# Side-chain swaps in an antibody against an Alteromonas DUF4844 protein

The target is a DUF4844 domain-containing protein from Alteromonas.

Target sequence: MEYSPLLEVQDQILVITQSTLSELKSFKDSELFAELPGSVPNEKQLLTKLLDSILDTIINGLLQNPSKLWVMETFLPVLEIMQMQDTEAKEHFGDHLEIIMDILNIESSDGFLSYYL

Starting antibody Fv, numbered sequentially along each chain: VH: EVQLVESGGALVQPGRSLRLSCAASGFTFSDFNMHWVRQAPGKGLEWVSGIKPNGGPIGYADSVKGRFTISRDNAKNSLYLQVNSLRAEDTALYYCVKQAGSSDSSDYPYILLEYWGQGTLVTVSS VL: DIVMTQFPLSLPVTPGEPASISCRSSQSLLQLSGLNLLDWYLQKPGQSPQLLIYLDDLRSSGVPDRFSGSGSGTDFTLKISRVEAEDVGVYYCMQSYGLPTFGQGTRLEIK

Computed backbone of the complex, before any changes:
């Protein structure tokens, strides 16, 4: 059995309000990764696709799954893809995930994010 | 520049064995998953096997399970495929392939086949 | 094993015209994250395969924007808006939801 950092996550029931969903949608509609340095255009497209995919999944499923662990599970496949990126891309992506966590009142990933980013 | 150079392909009789090798350069070999993909003459692509940085296999195609063994030597920047009990249907060009990833990656559930070698030809004929 | 079925297997195209290649999987390739684990590879005549499209619709570095991918779970399409002579070759879809499997390939030729 391979180790998974998900084993370290302490689950938390999330309090989801209409403000919560509205803030997630507003974040999704903002200019994501606006400050990412202009290297290859494909990099910004990748990071935006990954984050949009997470946001869509959370927005559509959060009411049925109001759980910190579930949210970290939605991050996991994307974090594994982020292993392909350099340190600066990982930092920018992490900053955007922290915004999602702030909206959801998740104070800590219990080391989950730092394991990948 | 990433370079992957395969060798060890030969014309052999059914039931014999070969050891295929791939010499890697241009990247930190020990950080990446590596794969073998084969292509029978005039046919499509078939994934054969993959291996993690630590030497644990990712898996084997059903067509080669129990007959083929993937391995690596990180000190020599080399990937290997031991191909035993060869059959006519194993006749193919065997590609060495580097999976995409960062230097910190040890496991990927997502396999993206980034760089391909030129291949080494195995012909199994009586 | 996840079976990948491509169609058509042969695709003759007039230069400057569009082309469309389909790939169907025997099960959904959709991850919990909402990502489709489907990639496209191109093998030009006499060459090794090269990555063309990944994660369903992202172009690999250096791939022209006339190539686009789309799909939904089990049904995926690669489109070339205006075929050029350099696009000749065999196109393969591959899934990595499980252990990798390829489609049979679609041979694109100039007629």
């Amino acid at each position: 059995m391979e180790y998974s950092p998900l084993l370290e996550v302490q689950d938390q029931i999330l309090v989801i309000t209409q403000s919560t969903l509205s803030e997630l949608k507003s974040f999704k509609d903002s200019e994501l990764f606006a400050e990412l340095p202009g290297s290859v255009p494909n990099e910004k497209q990748l990071l935006t696709k990954l984050l949009d995919s997470i946001l869509d999944t959370i927005i559509n499923g959060l009411l049925q799954n109001p759980s910190k662990l579930w949210v970290m599970e939605t991050f996991l496949p994307v974090l594994e893809i982020m292993q392909m990126q350099d340190t600066e891309a990982k930092e920018h992506f992490g900053d955007h995930l922290e915004i999602i966590m702030d909206i959801l009142n998740i104070e800590s990933s219990d080391g989950f994010l730092s394991y990948y980013l | 520049e990433v370079q992957l150079v395969e060798s060890g392909g030969a014309l052999v009789q059914p039931g014999r064995s070969l050891r295929l090798s791939c010499a890697a350069s241009g990247f930190t070999f020990s950080d990446f998953n590596m794969h073998w993909v084969r292509q029978a003459p005039g046919k499509g692509l078939e994934w054969v096997s993959g291996i993690k940085p630590n030497g644990g296999p990712i898996g084997y195609a059903d067509s080669v399970k129990g007959r083929f063994t993937i391995s690596r030597d990180n000190a020599k920047n080399s990937l290997y495929l031991q191909v035993n009990s060869l059959r006519a249907e194993d006749t193919a060009l065997y590609y060495c392939v580097k999976q995409a990833g960062s230097s910190d990656s040890s496991d990927y559930p997502y396999i993206l086949l980034e760089y391909w070698g030129q291949g080494t030809l195995v012909t199994v004929s009586s | 094993d996840i079976v990948m079925t491509q169609f058509p297997l042969s695709l003759p195209v007039t230069p400057g015209e569009p082309a469309s290649i389909s790939c169907r999987s025997s099960q959904s390739l959709l991850q919990l994250s909402g990502l489709n684990l489907l990639d496209w590879y191109l093998q030009k005549p006499g060459q090794s395969p090269q990555l063309l499209i990944y994660l369903d619709d992202l172009r690999s570095s250096g791939v022209p924007d006339r190539f686009s991918g789309s799909g939904s779970g089990t049904d995926f399409t690669l489109k070339i808006s205006r075929v050029e002579a350099e696009d000749v070759g065999v196109y393969y879809c591959m899934q990595s939801y499980g252990l990798p499997t390829f489609g049979q390939g679609t041979r694109l030729e100039i007629k």

Every structure and binding effect described here is computed rather than measured.

## Light-chain D57S

Q: Light-chain D57, in CDR-L2, forms a salt bridge with target K49. Does D57S give better predicted affinity than the starting design has?

A: No, poorer predicted affinity, so D57 stays. The mutant has no reliable pose, but neutral serine presumably cannot replace the attraction to lysine.

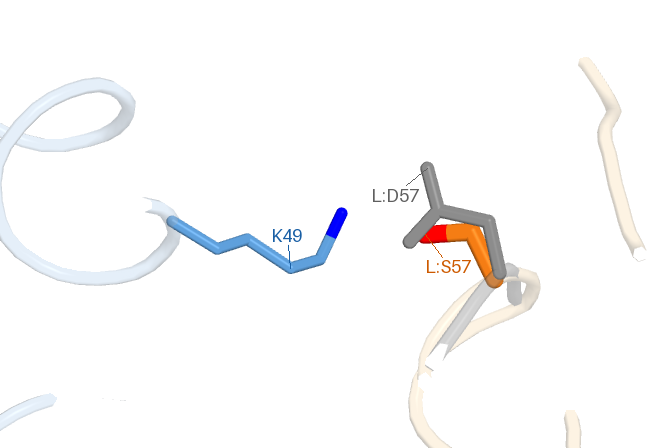
Light-chain D57S beside target K49, with the old side chain gray, the new one orange and the target blue. These views use one predicted model apiece and draw its polar contacts as dashes; only those that persist from model to model count as bonds in the text.

## Heavy-chain Y110K and light-chain Y54F

Q: Heavy-chain Y110, in CDR-H3, rests against target I81, while light-chain framework residue Y54 grazes target L46. What is the net effect of Y110K with Y54F?

A: A large loss in predicted binding, and both are dropped. The new contacts are uncertain. Lysine may suit hydrophobic I81 poorly, though neither swap is tested alone.

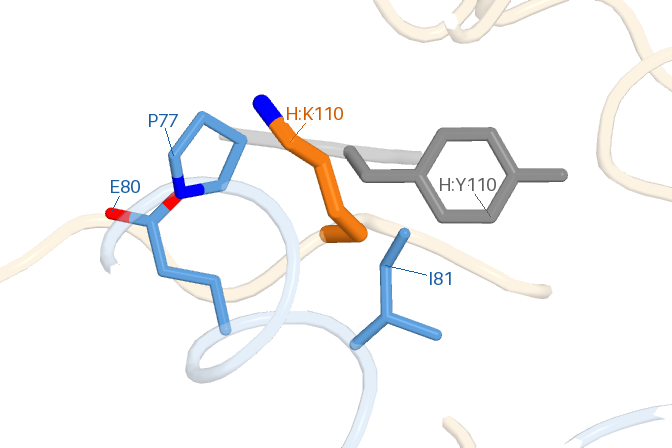
Heavy-chain Y110K with target P77, E80 and I81.

## Heavy-chain S102N and light-chain L58A

Q: Heavy-chain S102, in CDR-H3, brushes target Q83 and M84, and light-chain L58, in CDR-L2, lies against target L46 and K49. Would S102N with L58A make the antibody bind differently?

A: Yes, far more weakly in the prediction, so neither is kept. No dependable pose emerges. Shortening leucine may remove hydrophobic packing, but asparagine could also contribute.

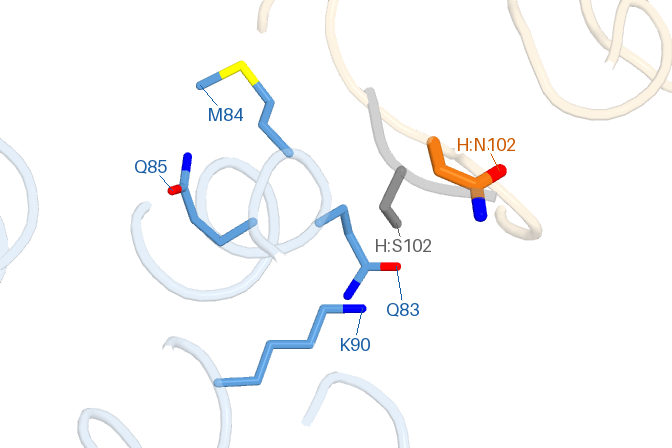
Heavy-chain S102N with target Q83, M84, Q85 and K90.

## Heavy-chain Y108N and Y110S

Q: In CDR-H3, heavy-chain Y108 leans on target E80 and Y110 on target I81. Does Y108N with Y110S weaken binding?

A: Yes, predicted binding falls sharply, and the tyrosines stay. The mutant cannot be placed confidently, but small polar side chains probably cover this helix less well than aromatic rings.

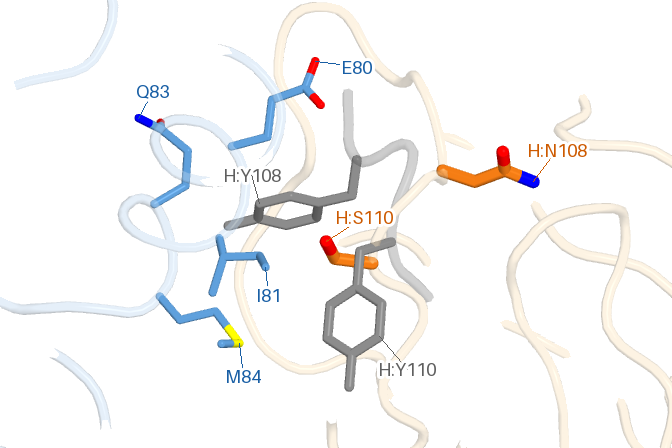
Heavy-chain Y108N and Y110S with target E80, I81, Q83 and M84.

## Heavy-chain P109N and light-chain D57H

Q: Heavy-chain P109, in CDR-H3, sits against target E80, and light-chain D57 pairs with target K49. How would binding shift with P109N and D57H?

A: It is predicted to weaken, so both are discarded. The pose is unresolved. As with D57S, losing the negative charge is a plausible cause, and removing proline may also loosen the loop.

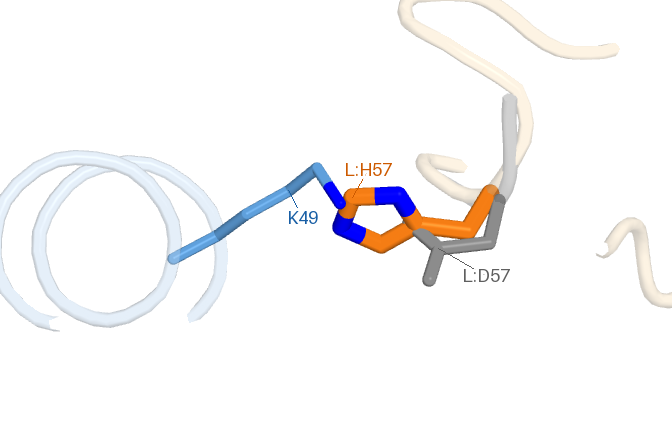
Light-chain D57H beside target K49.

## Heavy-chain A100L and S102R

Q: In CDR-H3, heavy-chain A100 just reaches target M84, and S102 skims target Q83 and M84. Does A100L with S102R improve predicted affinity?

A: No, predicted affinity is poorer, and the starting design remains the best design so far. Larger side chains might crowd this spot, although there is no trustworthy pose to confirm it.

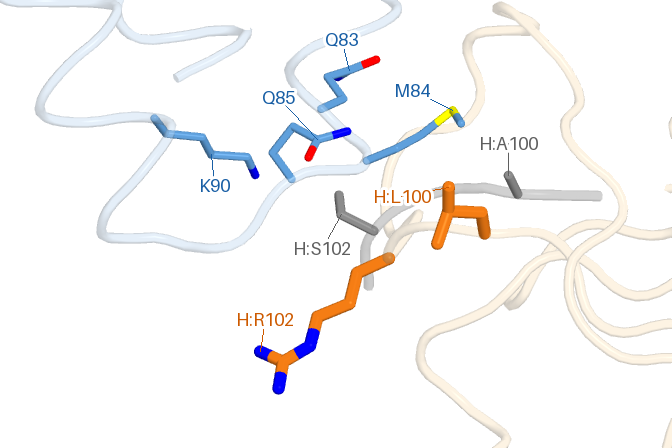
Heavy-chain A100L and S102R with target Q83, M84, Q85 and K90.

## Heavy-chain S106Y and light-chain S33Y

Q: Heavy-chain S106, in CDR-H3, has no lasting target contact. Light-chain S33, in CDR-L1, makes backbone hydrogen bonds to target S53 and T57 and touches target P77. What is the net effect of S106Y with S33Y?

A: A large gain in predicted binding, and both carry forward. Light-chain Y33 keeps the hydrogen bonds and now lies along target D56, T57 and N60, while heavy-chain Y106 meets target S4. The rings probably bury more surface, though their shares cannot be separated.

Elsewhere, light-chain L32 gains packing against target P77, and light-chain G34 gains a backbone hydrogen bond to target K49. Heavy-chain D107 no longer sits near the like charge of target E2. Packing is lost between heavy-chain Y108 and target E80, and between light-chain L35 and target S53.

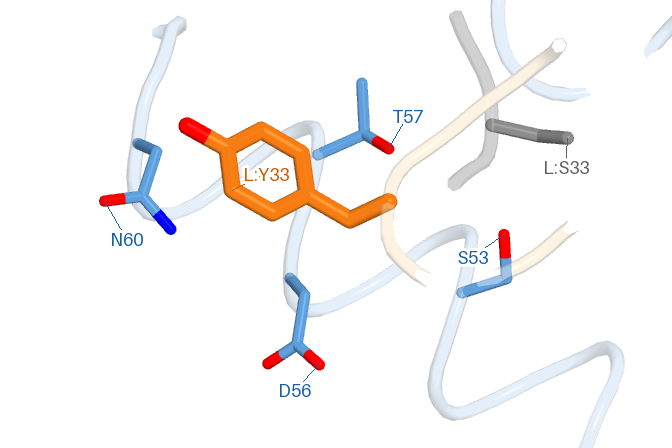
Light-chain S33Y with target S53, D56, T57 and N60.

## Heavy-chain G101T and light-chain L32T

Q: Heavy-chain G101, in CDR-H3, grazes target Q83 and M84, and light-chain L32, in CDR-L1, rests on target P77. Would G101T with L32T bind differently from the best design so far?

A: Yes, it is predicted to bind far more weakly, and both are dropped. Its contacts are unclear. Threonine could restrict a turn that needs glycine, or cover P77 less well than leucine.

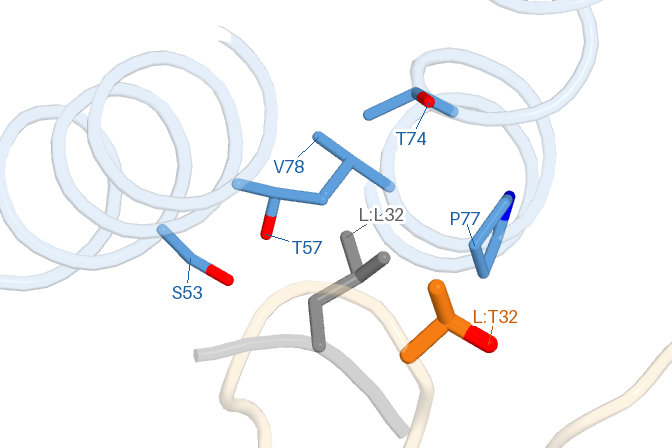
Light-chain L32T with target S53, T57, T74, P77 and V78.

## Heavy-chain Y106N

Q: Heavy-chain Y106, in CDR-H3, lies against target S4. Does Y106N weaken binding?

A: No, it strengthens predicted binding and is kept. N106 hydrogen-bonds to and packs against target E2, suggesting that a compact amide suits this loop better than a ring. It also hints that light-chain Y33 drove the earlier gain.

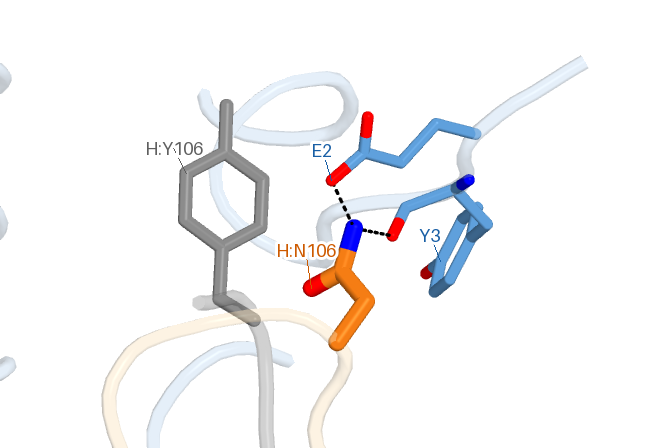
Heavy-chain Y106N with target E2 and Y3.

## Light-chain L32R

Q: Light-chain L32 now nestles among target T57, T74 and P77. How would binding shift with L32R?

A: It is expected to weaken greatly, so leucine stays. No reliable pose results. Together with the mutant carrying L32T, this suggests that the site needs hydrophobic bulk and accommodates a charge poorly.

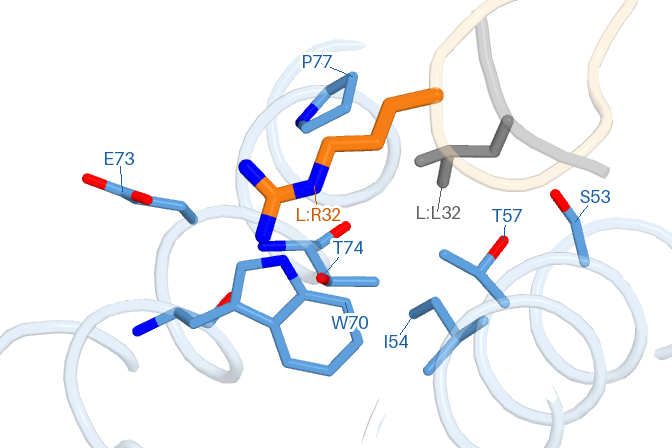
Light-chain L32R with target residues including T57, T74 and P77.

## Light-chain Q31L and Y33S

Q: In CDR-L1, light-chain Q31 touches target P77, while the Y33 ring covers target D56, T57 and N60. Does Q31L with Y33S give better predicted affinity?

A: No, far poorer predicted affinity, and neither is kept. The pose is uncertain. Returning to serine probably gives up the ring's packing, while the effect of Q31L alone is unknown.

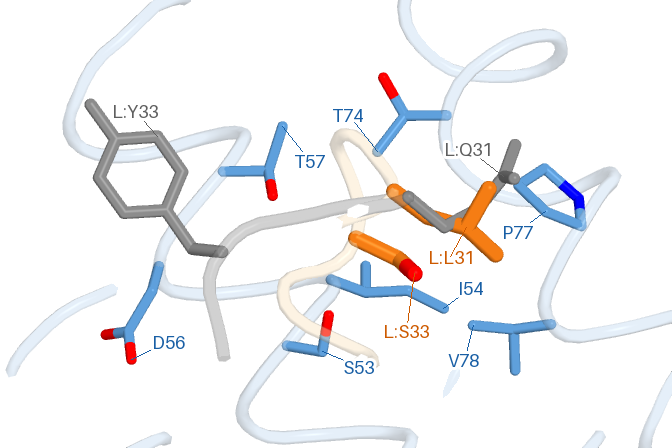
Light-chain Q31L and Y33S with target residues including S53, D56, T57 and P77.

## Light-chain Y54E

Q: Light-chain framework residue Y54 now sits against target M84. What is the net effect of Y54E?

A: A large loss in computed binding, so tyrosine stays. The mutant's contacts are unresolved, but a carboxylate is probably a poor substitute for an aromatic ring beside nonpolar methionine.

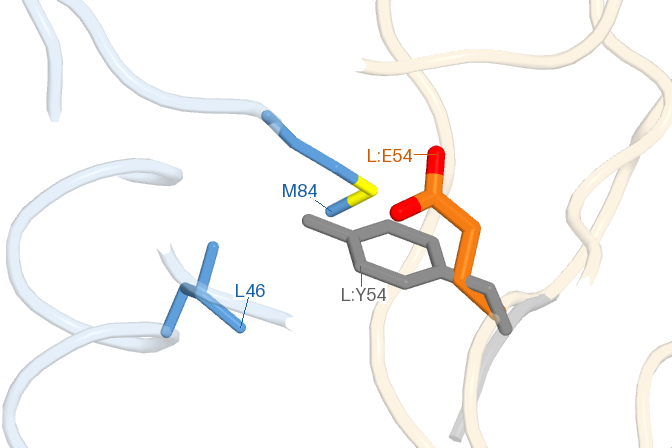
Light-chain Y54E with target L46 and M84.

## Heavy-chain A100P and light-chain D57P

Q: Heavy-chain A100 now packs against target M84, and light-chain D57 retains its salt bridge with target K49. Would A100P with D57P change binding?

A: Yes, predicted binding is much weaker, and both are discarded. No convincing pose appears. The loss may reflect the missing charge, proline distorting either loop, or both.

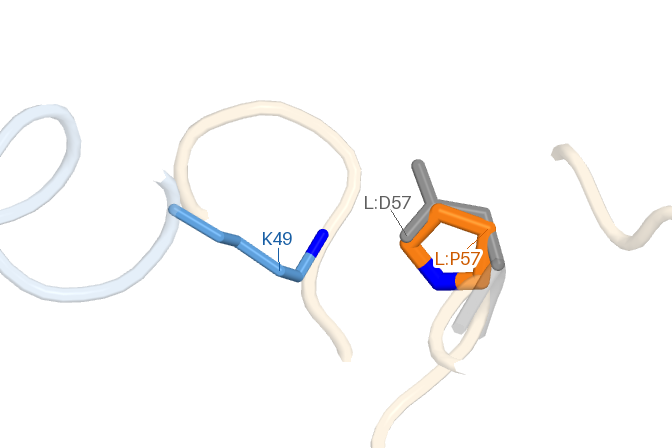
Light-chain D57P beside target K49.

## Heavy-chain S105K and Y108K

Q: In CDR-H3, heavy-chain S105 lightly touches target E80 and Y116, and heavy-chain Y108 only grazes E80. Does S105K with Y108K weaken binding?

A: No, predicted binding strengthens, and both carry forward. K105 hydrogen-bonds to the backbone of target Y115 and lies against target Y115 and Y116, while K108 has only marginal contact with E80. The longer reach of K105 may explain the gain, though positive charge near E80 could also help.

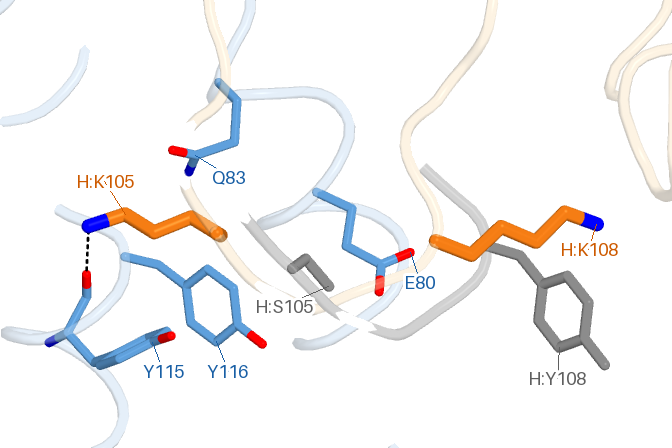
Heavy-chain S105K and Y108K with target E80, Q83, Y115 and Y116.

## Light-chain S60D

Q: Light-chain S60, in CDR-L2, makes no consistent contact with the target. How would binding shift with S60D?

A: Predicted binding stays about the same, and the swap is not adopted. Aspartate also finds no lasting partner, which probably explains the indifference.

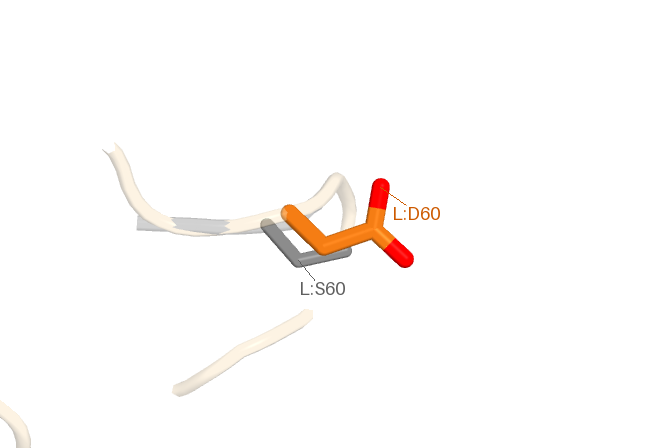
Light-chain S60D, with no target residue close enough to draw.

## Heavy-chain N106Y and light-chain D56A

Q: Heavy-chain N106 now only brushes target E2, Y3 and Y115, and light-chain D56, in CDR-L2, has no stable target contact. Does N106Y with D56A improve predicted affinity over the best design so far?

A: No, predicted affinity is far poorer, and both are dropped. The pose is uncertain. Tyrosine reverses an earlier favorable swap, but the old contacts do not explain so large a loss.

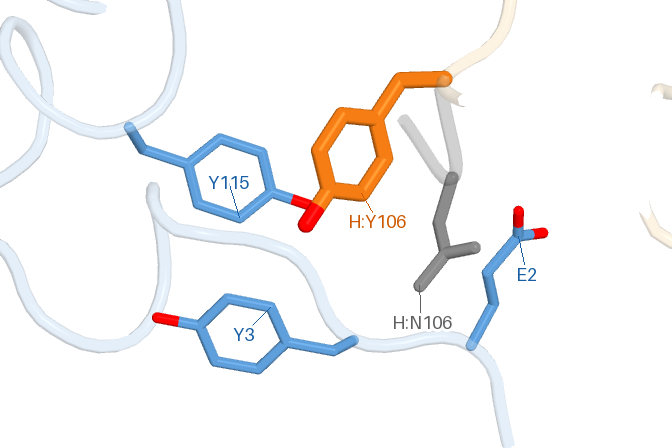
Heavy-chain N106Y with target E2, Y3 and Y115.

## The final design

The overall best combines heavy-chain S105K, S106N and Y108K with light-chain S33Y. It is predicted to bind far better than the start, with a confidently modelled interface.

Final sequence: VH: EVQLVESGGALVQPGRSLRLSCAASGFTFSDFNMHWVRQAPGKGLEWVSGIKPNGGPIGYADSVKGRFTISRDNAKNSLYLQVNSLRAEDTALYYCVKQAGSSDKNDKPYILLEYWGQGTLVTVSS VL: DIVMTQFPLSLPVTPGEPASISCRSSQSLLQLYGLNLLDWYLQKPGQSPQLLIYLDDLRSSGVPDRFSGSGSGTDFTLKISRVEAEDVGVYYCMQSYGLPTFGQGTRLEIK

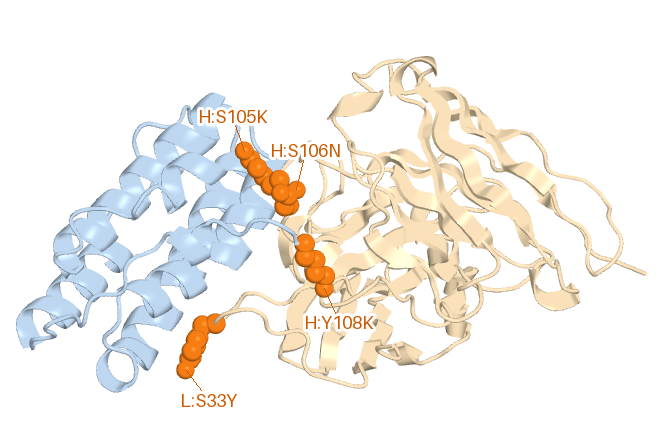
The final complex, with the target pale blue, the binder pale orange and the changed side chains as orange spheres.

## What this target wants

On the light chain, the predictions favor leucine at 32 against target T57, T74 and P77, and tyrosine at 33 along target D56, T57 and N60. They also favor an aromatic ring at 54 beside target M84, an acid at 57 for target K49, and probably leucine at 58 against target L46.

On the heavy chain, they favor asparagine over tyrosine at 106, and K52 keeps a modelled salt bridge with target E2. Paired swaps suggest keeping small residues at 100 to 102 and tyrosine at 110 against target I81 and M84. They also support lysines at 105 and 108, with K105 reaching target Y115 and Y116.

The predictions argue against putting charges into the hydrophobic contacts, shrinking the side chains that cover them, or removing the acid opposite target K49.